Fitting a minibinder to a LAGLIDADG homing endonuclease

The binder covers a helical stretch and a neighbouring strand edge on a LAGLIDADG family homing endonuclease from Terrisporobacter. Both the structures and the outcomes here come from computation, and no affinity has been measured.

Target sequence: MTKIPFEYRKDYIRGLFDGDGHIEEKRIDLVGSQEVLEYVQRYLKETCDIHVNKILEHCNTKRIYIGFNRYKVLKHLYYDGCISLDRKYKTVKLLLQVAMLKSGKIGSDSLNI

Starting binder, 63 residues: MRRRFLLRVRVNGQDFAIGQDEDGEFYVAPAAAAASRERAPDDLQRDGRPLSIEEVLDLVRRQ

A model of the two together, with the target as the first chain:
Amino acid sequence: MTKIPFEYRKDYIRGLFDGDGHIEEKRIDLVGSQEVLEYVQRYLKETCDIHVNKILEHCNTKRIYIGFNRYKVLKHLYYDGCISLDRKYKTVKLLLQVAMLKSGKIGSDSLNI
Amino acid sequence: MRRRFLLRVRVNGQDFAIGQDEDGEFYVAPAAAAASRERAPDDLQRDGRPLSIEEVLDLVRRQ
Repeated sequence: MTKIPFEYRKDYIRGLFDGDGHIEEKRIDLVGSQEVLEYVQRYLKETCDIHVNKILEHCNTKRIYIGFNRYKVLKHLYYDGCISLDRKYKTVKLLLQVAMLKSGKIGSDSLNI
Repeated sequence: MRRRFLLRVRVNGQDFAIGQDEDGEFYVAPAAAAASRERAPDDLQRDGRPLSIEEVLDLVRRQ
């Protein structure tokens, strides 16, 4: 895991979220092995300055979840022009726009463009 | 087709769940289907047409 070339780390992490990530308004989570999830935690700390969430047991797998910092993570991973699953990218864009609307940063008229 | 929960909206005192299917289409379901994120999305109905992003945002604005 720590042997992934630096220039591919972001793409690798996004691929994990595409395949095994769950994204909703109030939280995102990722399932995986202990080793993979520890790598993700270190990556997010190093690249986004995000405090690591506790790795949780869930059946025969492990899980992390991200609440407060979820939109910082999503903006980092799902940037314009990234290669991702279309449905996941569409979900991310919707939820980022919902967050902006609730914070008062955009109005409904600007969304019609 | 399975649907995944995304967010809940409350309009005029009534709760709705917004979900997404595997093709990326958004759907709305009434309060009885406003489920925890742990529910399978099969109980989100297809009784309405899919919603655009703009239509979902309009619902959010109205809460």

Each candidate makes replacements in the baseline, the best binder so far, and is compared with it.

What does E to Q at position 55 do, at a site in the binder's second helix with no steady target contact? It is expected to enhance affinity, and becomes the baseline. Q55 makes no steady contact either. Binder I53 now packs against target L94 while binder L57 leaves target V98, so any benefit is probably indirect.

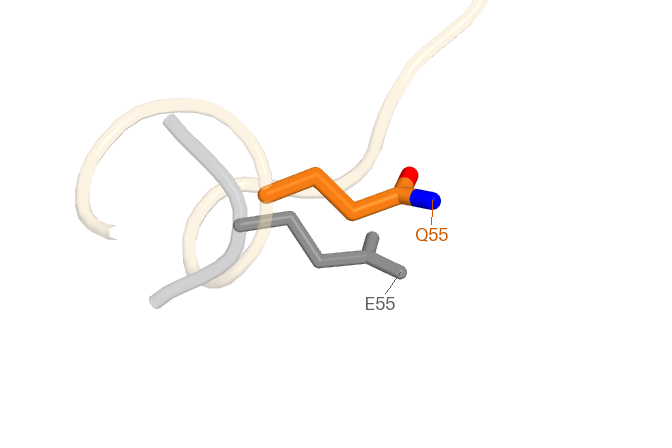
E to Q at position 55, with no target residue near enough to draw; close-ups show old side chains gray, new ones orange and target residues blue. Dashes in these pictures mark polar contacts in a single prediction; the description keeps to bonds found in a majority of the models.

What about R to I at position 37, R to Y at 61 and Q to R at 63? R37 forms a salt bridge with target E24, R61 rests on target L101, and Q63 grazes target K102. Together they are expected to reduce affinity sharply, and no reliable pose emerges. Isoleucine cannot keep the salt bridge, though any of the three could be responsible.

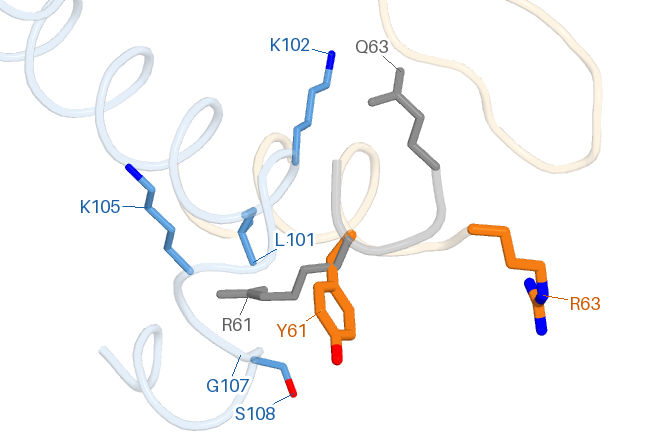
R to Y at position 61 and Q to R at 63, near target L101, K102 and K105.

Can the binder take F to I at position 5, L to M at 6 and L to I at 57? F5 lies against target E24; L6 touches target T91 and pairs backbones with target E25; L57 meets target L94, Q97 and L101. This candidate is expected to reduce affinity greatly, with its placement uncertain. All three remain hydrophobic, suggesting that shape matters somewhere among them.

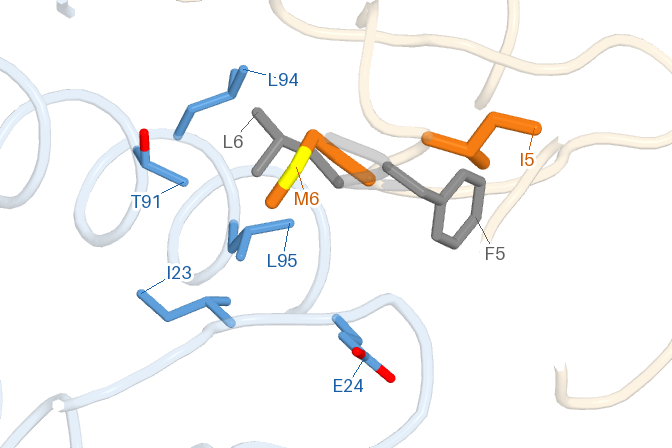
L to M at position 6 and F to I at 5, near target E24, T91 and L94.

How do R to E at position 4, E to L at 22 and V to A at 60 fare? R4 hydrogen-bonds to target H22, E22 has a backbone hydrogen bond with target R87, and V60 nestles against target V98, L101 and K102. They are expected to reduce affinity severely. With no dependable pose, the charge changes and the smaller side chain cannot be told apart as causes.

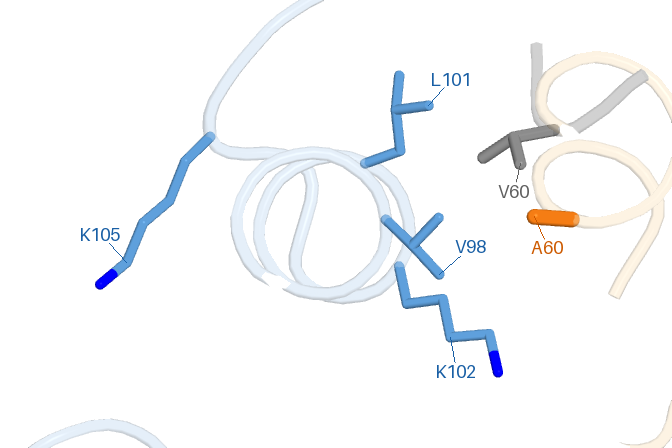
V to A at position 60, near target V98, L101 and K102.

Does M to Q at position 1 matter, when M1 has no steady target contact? It is expected to reduce affinity greatly. The binder shifts, losing the hydrogen bond from its R4 to target H22 and the salt bridge from its R37 to target E24. Q1 stays clear of the target, so the contacts do not explain the movement.

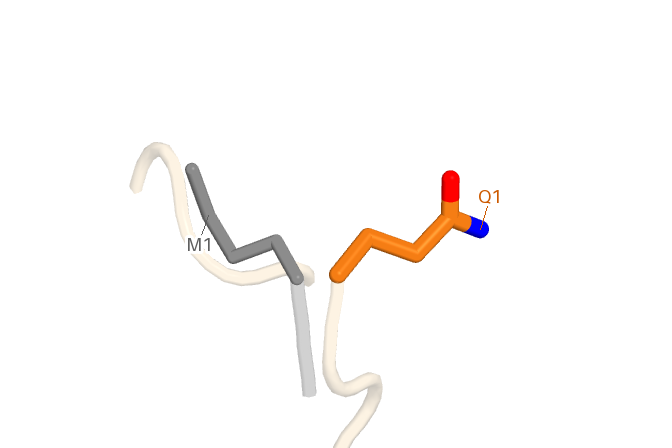
M to Q at position 1, with no target residue near enough to draw.

What happens with V to A at position 60 alone, where valine touches target V98, L101 and K102? Again, the candidate is expected to reduce affinity steeply. Alanine reaches only V98, so valine's extra methyl groups probably fill useful space against the target helix.

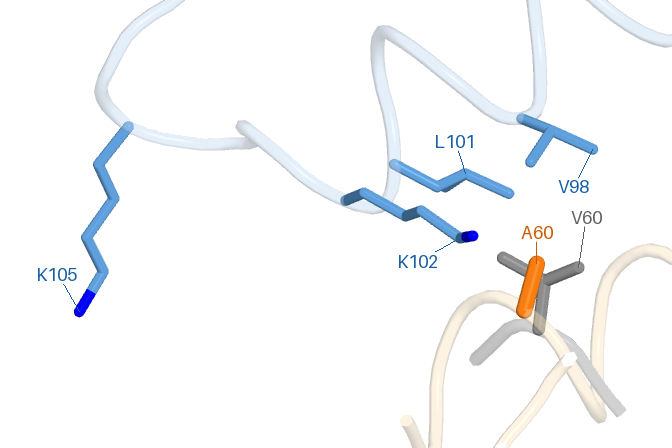
V to A at position 60, beside target V98, L101 and K102.

What follows from S to T at position 52 and V to I at 56? S52 has no steady target contact, while V56 sits on target L94. The pair is expected to enhance affinity and is carried forward. I56 keeps that contact, T52 adds none, and binder I53 eases away from L94. The larger isoleucine may cover the leucine better, but neither replacement is tested alone.

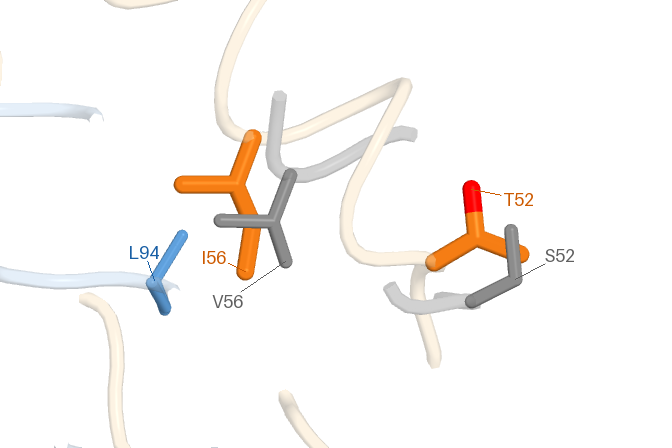
V to I at position 56 and S to T at 52, with target L94.

How about F to M at position 5 and R to H at 8, which only brush target E24 and E25, respectively? These are expected to reduce affinity by a wide margin. Both light contacts persist, but binder R37 loses its salt bridge to target E24, which may contribute.

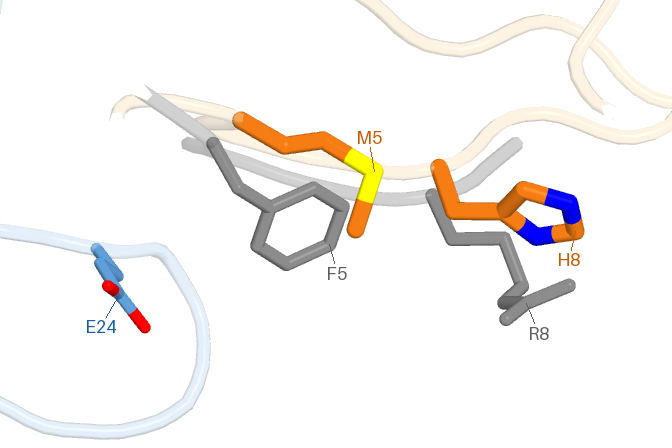
F to M at position 5 and R to H at 8, with target E24.

What comes of Y to W at position 27, A to V at 31 and I to V at 53? Only I53 reaches the target, skimming L94 and Q97. The trio is expected to enhance affinity, giving a new baseline. The new residues add no contacts, but binder F5 settles against target E24 and binder R4 nears the like-charged target K88. A change in the binder's own packing is one possible explanation.

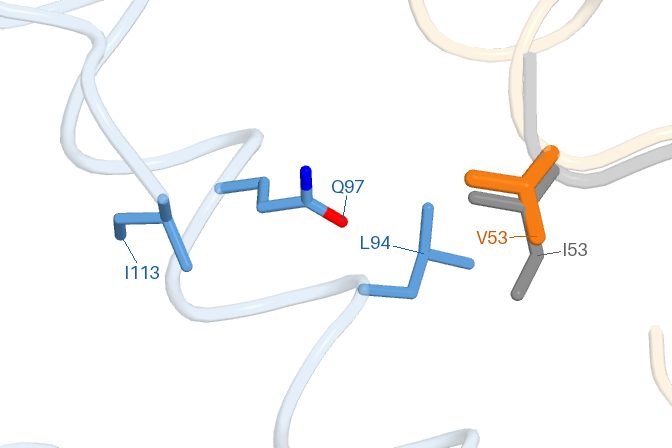
I to V at position 53, near target L94 and Q97.

Does R to H at position 2 make a difference, given that R2 has no steady target contact? It is expected to leave affinity about the same, so the baseline stays. H2 also lacks contacts, and binder R4 moves away from target K88 without evident benefit.

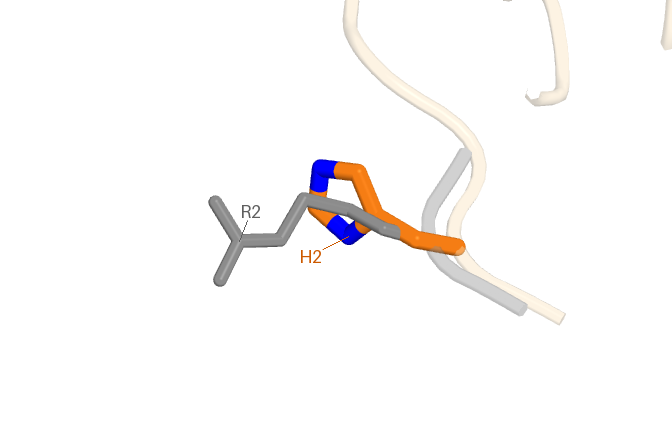
R to H at position 2, with no target residue near enough to draw.

And D to T at position 15 with D to R at 42, where neither aspartate steadily touches the target? This combination is expected to reduce affinity heavily. The pose shifts: binder R8 gains a salt bridge with target E25, while binder R4 and F5 come off target H22 and E24. The new residues make no steady contact, so the more positive charge or an altered fold may be at work.

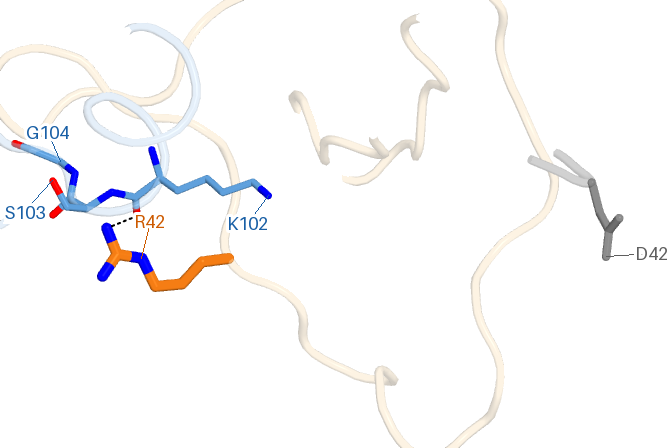
D to R at position 42, with the old binder laid onto the new pose, near target K102, S103 and G104.

What is the effect of E to D at position 22 and P to R at 41? E22 just reaches target R87, and P41 has no steady contact. Affinity is expected to hold roughly level, and the baseline is kept. D22 makes a backbone hydrogen bond with R87, but that is apparently not enough to set this pair ahead.

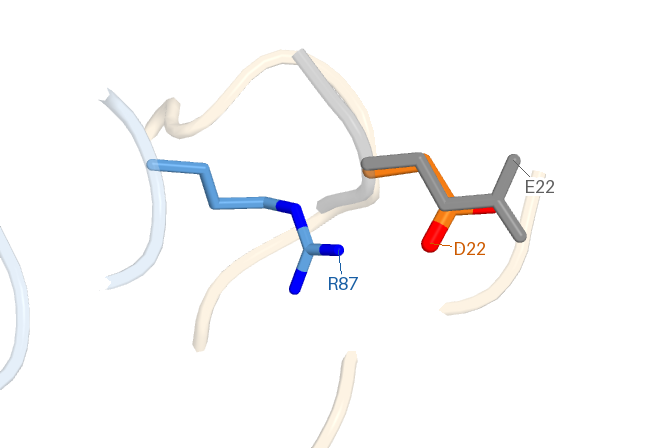
E to D at position 22, beside target R87.

How does the interface respond to L to Y at position 6 and G to A at 24? L6 touches target T91 and pairs with target E25, while G24's backbone hydrogen-bonds to target K90. The two are expected to reduce affinity drastically. In a shifted pose, Y6 keeps the pairing but leaves T91, A24 trades the K90 bond for packing on target R87, and binder R37 loses its salt bridge. Added bulk at either site could be displacing the binder.

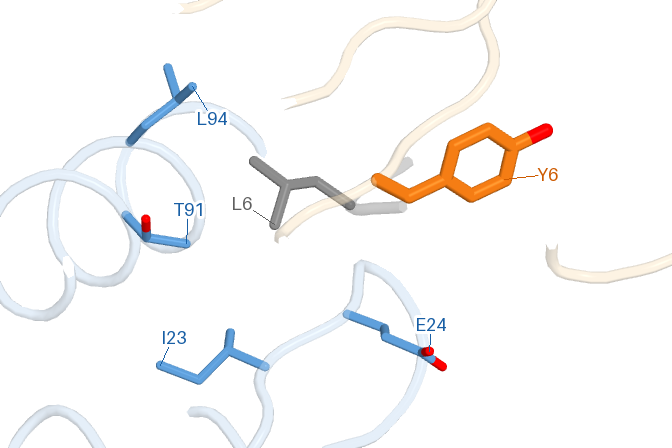
L to Y at position 6, near target E24, T91 and L94.

What of R to A at position 8, V to A at 11 and V to L at 60? R8 grazes target E25, V11 has no steady contact, and V60 touches target V98, L101 and K102. The set is expected to reduce affinity greatly. L60 misses K102, as alanine does there, hinting that valine's shape suits the site, although the other replacements may contribute.

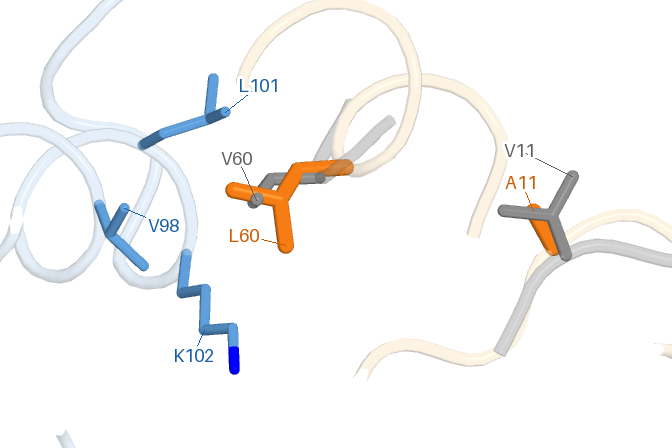
V to L at position 60 and V to A at 11, with target V98, L101 and K102.

Can the binder accommodate F to T at position 26, where the ring rests on target L94? This replacement is expected to reduce affinity sharply, leaving no trustworthy pose. Small, polar threonine probably cannot cover the leucine or support the binder's fold as phenylalanine does.

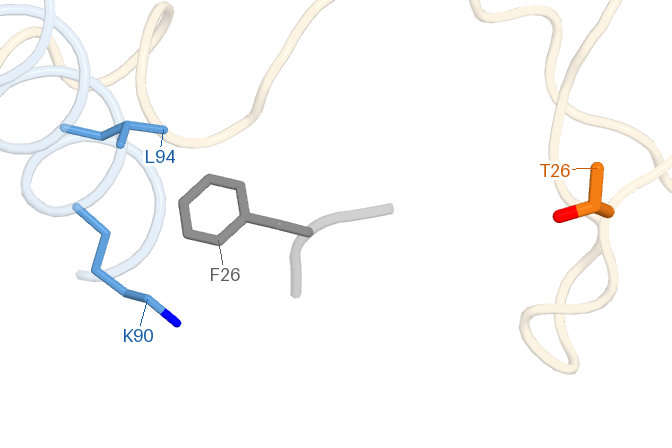
F to T at position 26, with the variant laid onto the earlier pose, near target K90 and L94.

Where do L to F at position 6 and R to H at 8 lead? L6 meets target T91 and E25, and R8 brushes E25. They are expected to reduce affinity greatly. F6 keeps the backbone pairing and spreads over target E24, T91, L94 and L95, while H8 grazes target E25 and K102, and binder F5 leaves E24. Broader contact does not explain the loss, and either replacement could cause it.

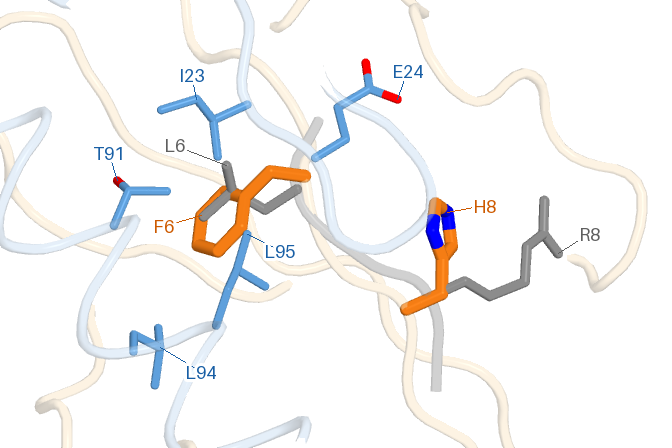
L to F at position 6 and R to H at 8, near target E24, T91, L94 and L95.

The best design carries Y to W at position 27, A to V at 31, S to T at 52, I to V at 53, E to Q at 55 and V to I at 56. It is expected to enhance affinity greatly over the start, and its interface is modelled with confidence.

Final binder: MRRRFLLRVRVNGQDFAIGQDEDGEFWVAPVAAAASRERAPDDLQRDGRPLTVEQILDLVRRQ

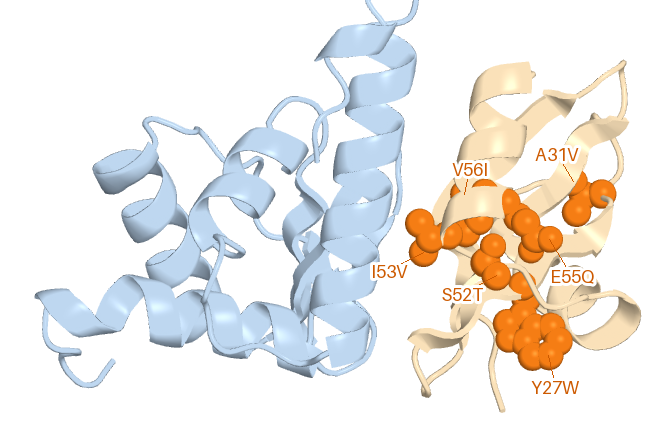
The final complex, with the target pale blue, the binder pale orange and side chains that differ from the start as orange spheres.

Against the target helix, the predictions favor well-fitted hydrophobic side chains: binder F26 and I56 on target L94, and binder V60 on target V98, L101 and K102, with binder L57 alongside. Along the target strand, the favored design pairs the backbone of binder L6 with E25, rests binder R4 on H22 and bridges binder R37 to E24. Binder Q20 and G24 supply hydrogen bonds to target R87, T91 and K90.

The predictions argue most directly against alanine at binder position 60, threonine at 26 and glutamine at 1. Aromatic residues at 6, histidine at 8 and loss of R37 also look unfavorable, though they appear only in combinations. The predicted gains come from keeping the central contacts while making mostly conservative replacements around them.